# Designing a nanobody against a minor capsid protein

The target is a minor capsid protein, or possibly one domain of it: MQWKPIIVTVKQDSGEEDALGNPIYSKVDIDTFNGRFTEYNQTDFAMLGYDTYSDSRKLLIPNFNRELYDNVVSFTVEGKVYNVDMYKDLTKYGLFYITRYRK

The starting binder is a nanobody of 117 residues: QVQLVESGGGLVQAGDSLRLSCAASGRTSDILILGWFRQAPGKERERVASIFVKSGRTDYADSVKGRFTISRDNAKRTLYLQMNTLKPEDTAVYYCAALDAADNLYWGQGTQVTVSS

This is the structural model for those sequences.
Amino acid sequence: MQWKPIIVTVKQDSGEEDALGNPIYSKVDIDTFNGRFTEYNQTDFAMLGYDTYSDSRKLLIPNFNRELYDNVVSFTVEGKVYNVDMYKDLTKYGLFYITRYRK
Amino acid sequence: QVQLVESGGGLVQAGDSLRLSCAASGRTSDILILGWFRQAPGKERERVASIFVKSGRTDYADSVKGRFTISRDNAKRTLYLQMNTLKPEDTAVYYCAALDAADNLYWGQGTQVTVSS
Repeated sequence: MQWKPIIVTVKQDSGEEDALGNPIYSKVDIDTFNGRFTEYNQTDFAMLGYDTYSDSRKLLIPNFNRELYDNVVSFTVEGKVYNVDMYKDLTKYGLFYITRYRK
Repeated sequence: QVQLVESGGGLVQAGDSLRLSCAASGRTSDILILGWFRQAPGKERERVASIFVKSGRTDYADSVKGRFTISRDNAKRTLYLQMNTLKPEDTAVYYCAALDAADNLYWGQGTQVTVSS
């Protein structure tokens, strides 16, 4: 299992508003993380099944910043963009369930 | 701990609809995935539908796609399964399931759905 560079895309409040007064959010890439894919366990397979139309994985990231969890939009790993389904905060690691749809 | 209680099962005719409910109580804040399973006599339990709590992404077994809809109501801590166009093959005990952040898998007691022709 190899650790890979991870680009984390997070949303943040830009401090600006649109013409209607709504906050404008921007996306920011953070490239300081490494992570690795890990396998579904029996419980994951039981609950989620396996879908041939999507690339669904778990991504393990050491020392993930707890303040980022609710703002993560996506992960880019080896040029592929994955959306976040859920996460687990394992104290020393962030564990993410992620999905990339094949077109 | 998490307790799950199903309701809404019954005897219906083919083509009818039913809505199952699953009330969740206890430490529900750590629940990450909710799902419906079913078990017909003499068969293994199979997944019917699942929903990620955070993203709302759903997935369905092929046998129920287009007929069943999983949904949830956060305010009431309730998971639903809307079952339309029921077939005799849908006859089973239906179970609610929840997966928490610690990989604990919780099951309800089950509710019987019987579809007659």

Numbering runs sequentially along each chain, without an antibody scheme. The target's site pairs a helix carrying T43, D44, A46, M47 and L48 with strands carrying D85, M86, K88, Y97 and T99. The nanobody meets it with all three CDR loops and part of its framework.

All structures and binding effects here come from computation rather than experiment. Each mutant is made from the best design so far, called the reference, and compared with it.

## Mutant 1

Do R57K and L99E weaken or strengthen binding? They are predicted to strengthen it, and both are carried forward.

In CDR2, K57 still touches target T99 but loses arginine's salt bridge to target D85. In CDR3, E99 gives up target M47 and sits near the acidic target D44. A like-charge pairing of binder D59 with target D51 disappears, but the contacts otherwise do not explain the gain.

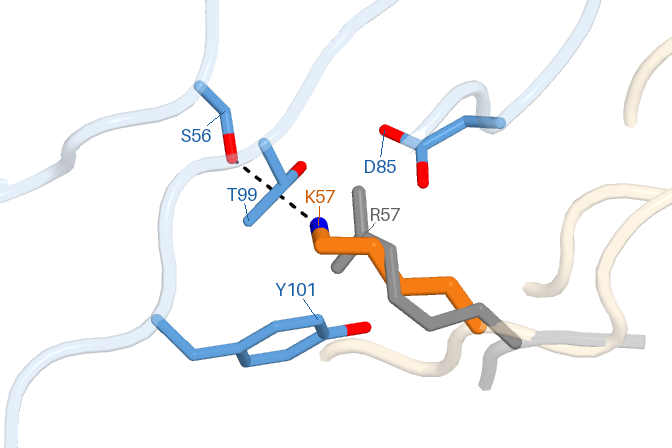
R57K, with the old side chain gray, the new one orange, and target S56, D85, T99 and Y101 blue. In every panel, a dashed line is a polar contact in that particular model; the text goes by what most predictions agree on, which may be fewer bonds.

## Mutant 2

Would K54V with D103T be preferred over the reference? No, the reference is predicted to bind far better.

T103 keeps a hydrogen bond to target N41 but cannot form aspartate's salt bridge with target K88. In CDR2, V54 loses target Y87, and K57 leaves target T99. Either mutation could be responsible.

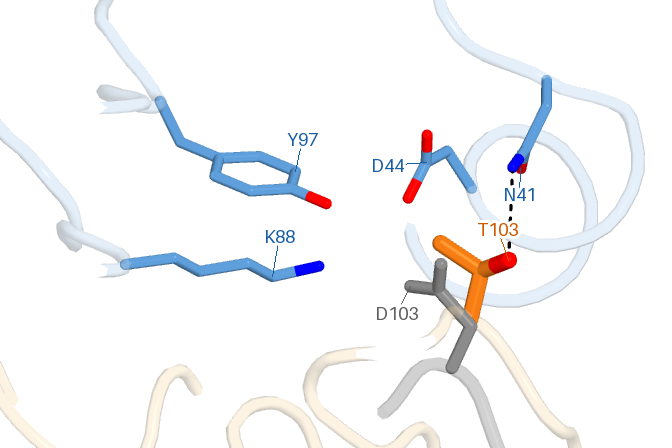
D103T beside target N41, D44, K88 and Y97.

## Mutant 3

Do D59P and A101D give better affinity than the reference has? No, computed affinity is about equal, so the reference stays.

Both positions are peripheral: before and after, CDR2 position 59 only grazes target L48, and CDR3 position 101 only grazes target K88. The new aspartate gains no salt bridge.

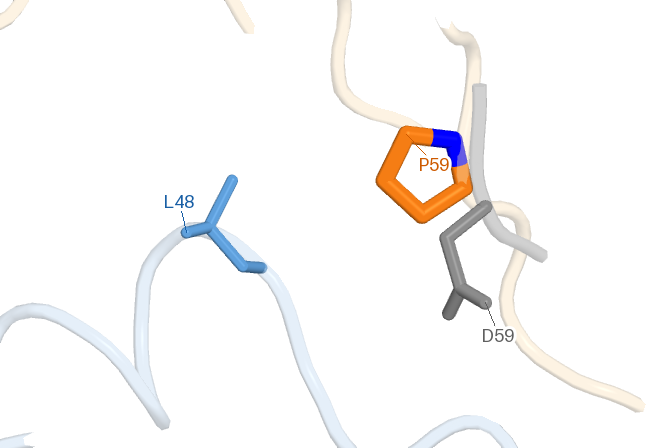
D59P beside target L48.

## Mutant 4

Are S50N and S55D favourable or unfavourable for binding? They are predicted to be strongly unfavourable, and no reliable complex emerges.

In the reference, these CDR2 serines hydrogen-bond to the target backbone, S50 at M47 and S55 at D85. Larger side chains may not fit, and an aspartate could repel target D85.

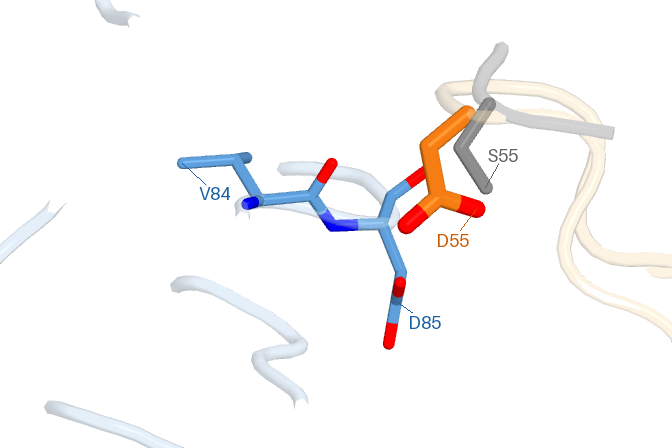
S55D laid onto the reference pose, near target V84 and D85.

## Mutant 5

Do I33V and V53F raise, lower or preserve binding? They lower predicted binding.

In CDR1, the shorter V33 still rests on target M47 and L48, perhaps less snugly. In CDR2, F53 adds bulk yet hardly reaches target M86. Binder D59 also returns close to the like-charged target D51, so no single cause stands out.

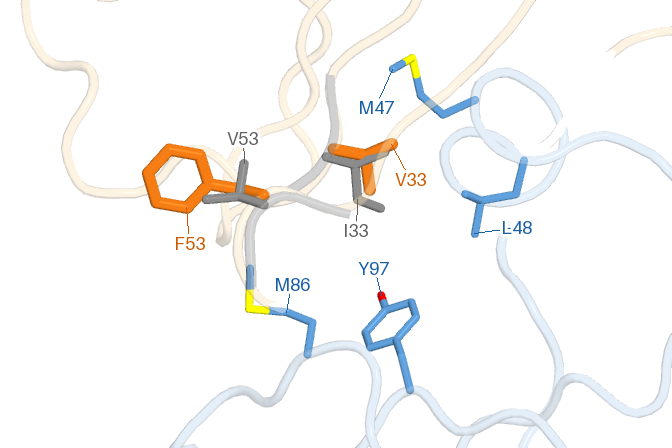
I33V and V53F with target M47, L48, M86 and Y97.

## Mutant 6

Should I expect D59V and L105Q to boost binding? No, expect a decline.

V59 stays at the margin. In CDR3, L105 lies against target T43 and M47, whereas glutamine keeps only M47, and binder R47 loses its own contact with that methionine. A polar amide probably covers this greasy helix face less well.

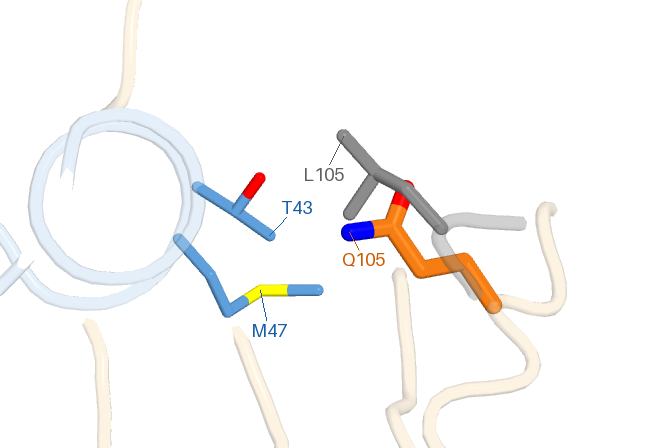
L105Q beside target T43 and M47.

## Mutant 7

Do L34K and S55G weaken or strengthen binding? They are predicted to weaken it greatly, leaving the binder's placement uncertain.

L34 in CDR1 scarcely meets target M47. This position usually faces a nanobody's core, where a charge could disturb the fold. Glycine at 55 may also loosen the turn that meets target D85.

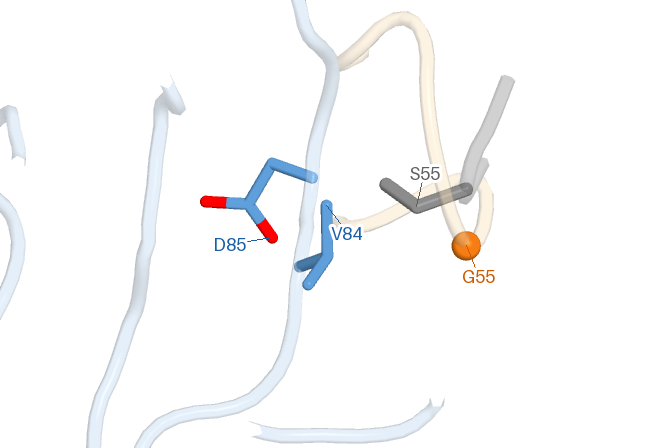
S55G laid onto the reference pose, near target V84 and D85.

## Mutant 8

Would F52R with K57W be preferred for engaging the target? No, the reference is expected to bind far better, and the mutant has no dependable pose.

F52 in CDR2 spans target L48, D85, M86 and Y97. Arginine would bring a charge into this largely nonpolar patch, while tryptophan at 57 may crowd target T99.

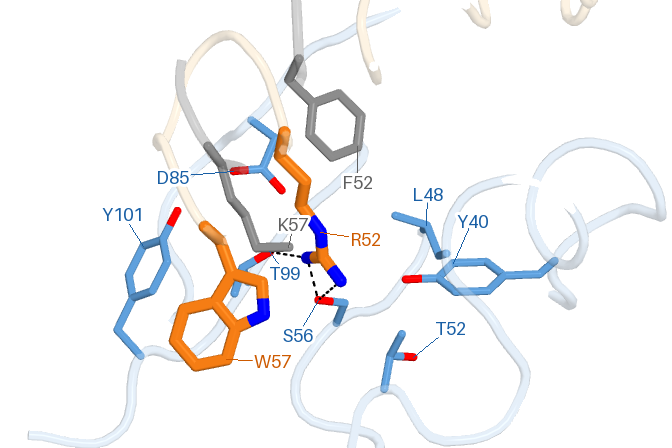
F52R and K57W with target L48, S56, D85 and T99.

## Mutant 9

Do K54N and E99L give better affinity than the reference has? No, predicted affinity is poorer.

N54 loses lysine's packing against target M86 and Y87. L99 regains target M47 and removes an acid from beside target D44. That looks helpful, yet the pair loses, and the two effects cannot be separated.

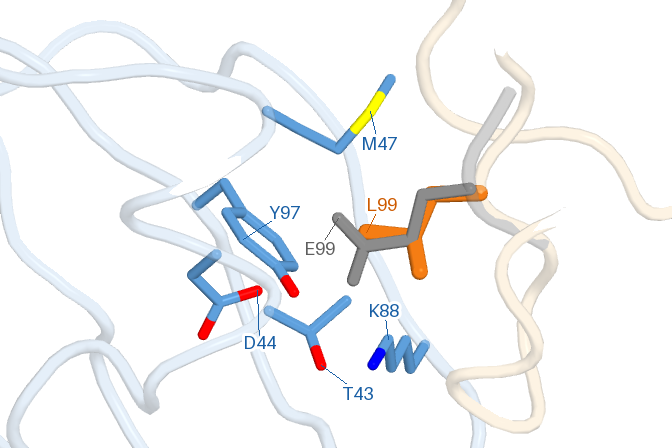
E99L among target T43, D44, M47 and K88.

## Mutant 10

Are F52L and A101M favourable or unfavourable for binding? The prediction is unfavourable.

L52 keeps target D85 but loses L48, M86 and Y97, suggesting that leucine lacks the ring's reach. M101 picks up target D89 and binder K54 hydrogen-bonds to target Y87, apparently without making up the loss.

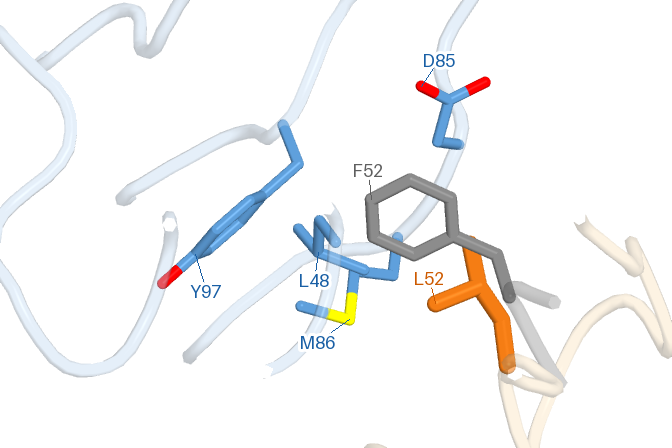
F52L among target L48, D85, M86 and Y97.

## Mutant 11

Do G35A and D103Y raise, lower or preserve binding? They raise modelled binding, and both join the reference.

In CDR1, the added methyl of A35 reaches target M47. Y103 gives up the salt bridge to target K88 and the hydrogen bond to target N41. Instead it lies against target T43 and K88, hydrogen-bonds to target Y97, and removes a negative charge from beside target D44. Either mutation may contribute.

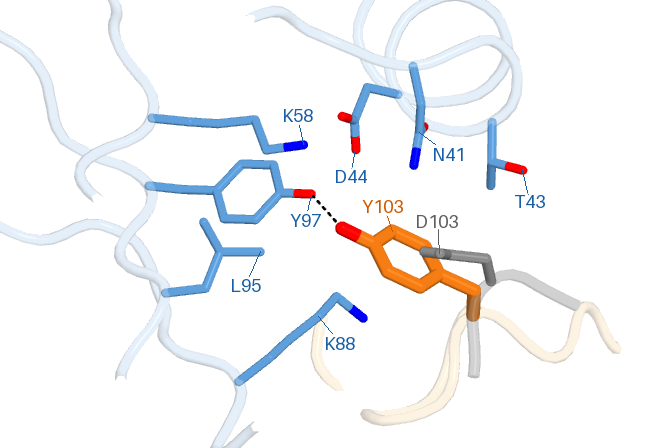
D103Y among target N41, T43, D44, K88 and Y97.

## Mutant 12

Should I expect K54N and Y103D to boost binding? No, expect a steep decline.

Position 54 makes little contact before or after. D103 recovers its salt bridge to target K88, but sits near target D44 again and loses tyrosine's packing and bond to target Y97. Backbone hydrogen bonds from binder D100 and A101 to target K88 also vanish. This points toward Y103D, though it is not tested alone.

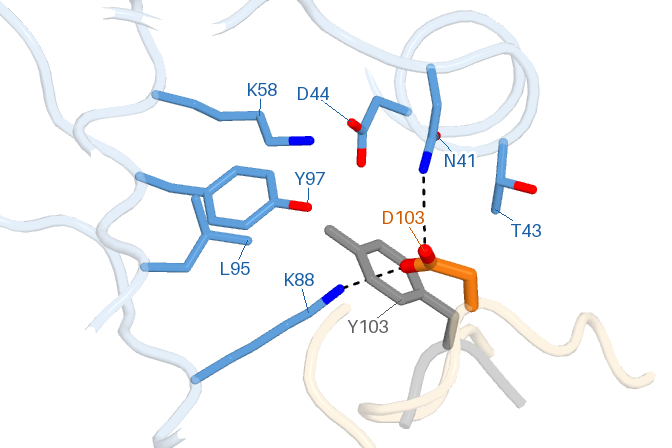
Y103D among target N41, T43, D44, K88 and Y97.

## Mutant 13

Do L32M and A98D weaken or strengthen binding? They sharply weaken predicted binding, and no trustworthy pose is found.

In the reference, L32 of CDR1 leans on target M86 and K88, while A98 of CDR3 only brushes target M47. Methionine is a fairly conservative replacement, so a charge disturbing the base of CDR3 is a plausible but unproven cause.

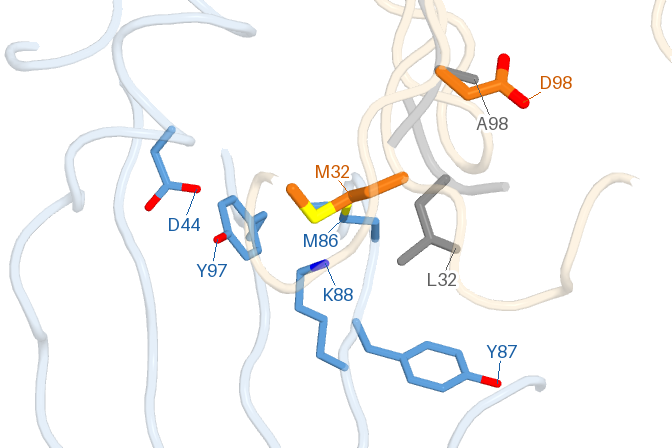
L32M and A98D laid onto the reference pose, near target D44, M86, K88 and Y97.

## Mutant 14

Would S50M with Y103R be preferred over the reference? No, the reference is predicted to bind far better, and the mutant cannot be placed with confidence.

Methionine may be too large for serine's place near target M47. Arginine at 103 would replace an aromatic ring with a positive charge beside target K88, itself positive.

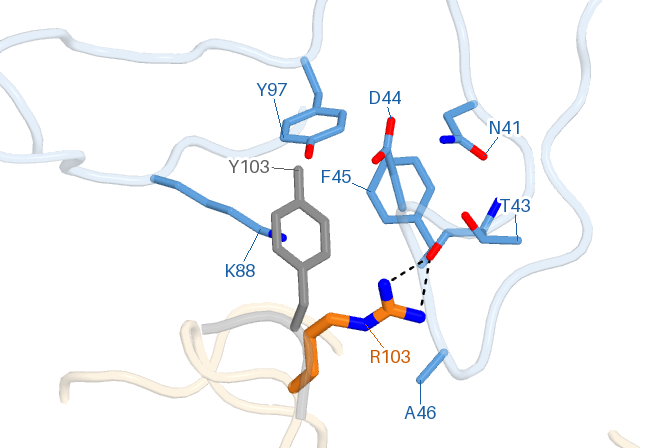
Y103R with target T43, D44, K88 and Y97.

## Mutant 15

Do I33L and K57R give better affinity than the reference has? Yes, predicted affinity is better, and both are kept.

L33 covers target M47, L48 and M86, just as isoleucine does. R57 keeps lysine's hydrogen bonds to target S56 and T99 and adds a salt bridge to target D85, probably because its broad guanidinium group can reach several partners. That is the visible gain, although leucine may also fit better.

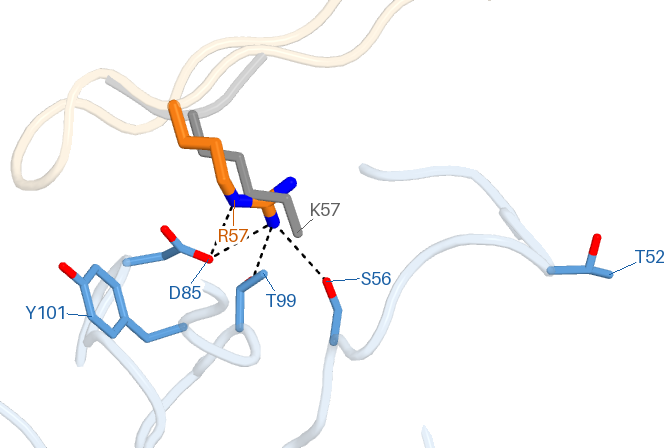
K57R among target S56, D85, T99 and Y101.

## Mutant 16

Are L33P and R57Y favourable or unfavourable for binding? They are computed to be very unfavourable, with no convincing bound arrangement.

Proline may distort CDR1 where it covers target M47, L48 and M86. Tyrosine, being uncharged, cannot replace the salt bridge to target D85.

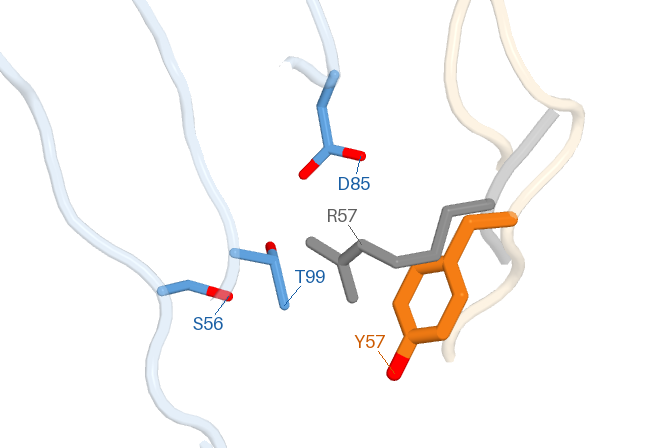
R57Y laid onto the reference pose, near target S56, D85 and T99.

## Mutant 17

Do K54Y and Y103D raise, lower or preserve binding? They are predicted to lower it.

Y54 lies along target V84 through Y87 and hydrogen-bonds to the backbone of target Y69 and V72. D103, however, offers only a salt bridge to target K88, and binder A35 loses target M47. The losses seem to outweigh the new contacts.

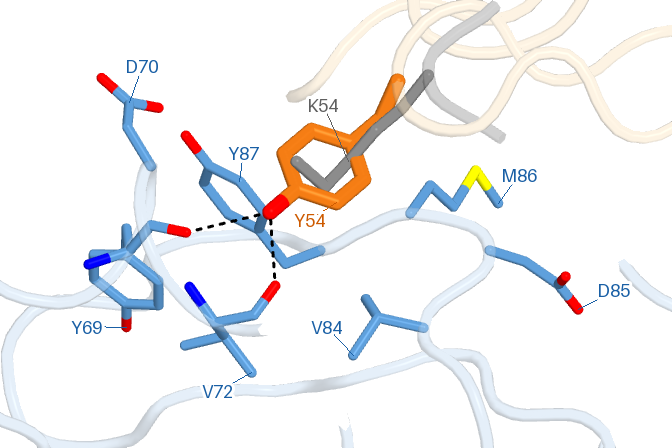
K54Y with target Y69, V72 and V84 through Y87.

## Which design comes out best?

Mutant 15 does, with this sequence: QVQLVESGGGLVQAGDSLRLSCAASGRTSDILLLAWFRQAPGKERERVASIFVKSGRTDYADSVKGRFTISRDNAKRTLYLQMNTLKPEDTAVYYCAAEDAAYNLYWGQGTQVTVSS

It is predicted to bind far better than the starting design, and its modelled interface is confident. It carries I33L, G35A, L99E and D103Y, while position 57 is back to its original arginine.

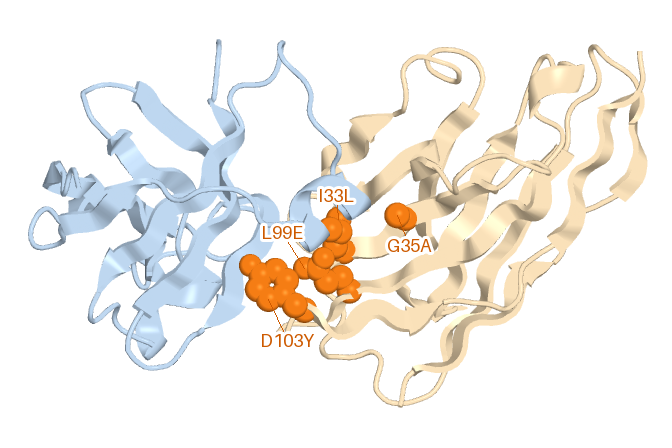
The final complex, with the target pale blue, the binder pale orange, and side chains that differ from the start as orange spheres.

## What does this target want from a binder?

The predictions favour a nonpolar cover over target M47, L48 and M86. Binder L32, L33, A35, F37, A97 and L105 supply it, with aromatic F52 bridging helix and strand.

Around that patch, they favour specific partners. Binder S55 and R57 engage target D85, with the arginine also bonding to target S56 and T99. Tyrosine at binder position 103 meets target T43, K88 and Y97, while binder E99 forms a salt bridge to target K88 in the final model.

Because mutations come in pairs, individual blame remains an inference. Still, the predictions argue against enlarging binder S50, replacing F52, S55 or Y103, putting aromatics at 57 or proline at 33, and adding charges at 34 or 98. Binder positions 54, 59 and 101 yield no predicted gain in the pairs tried, even when they add contacts.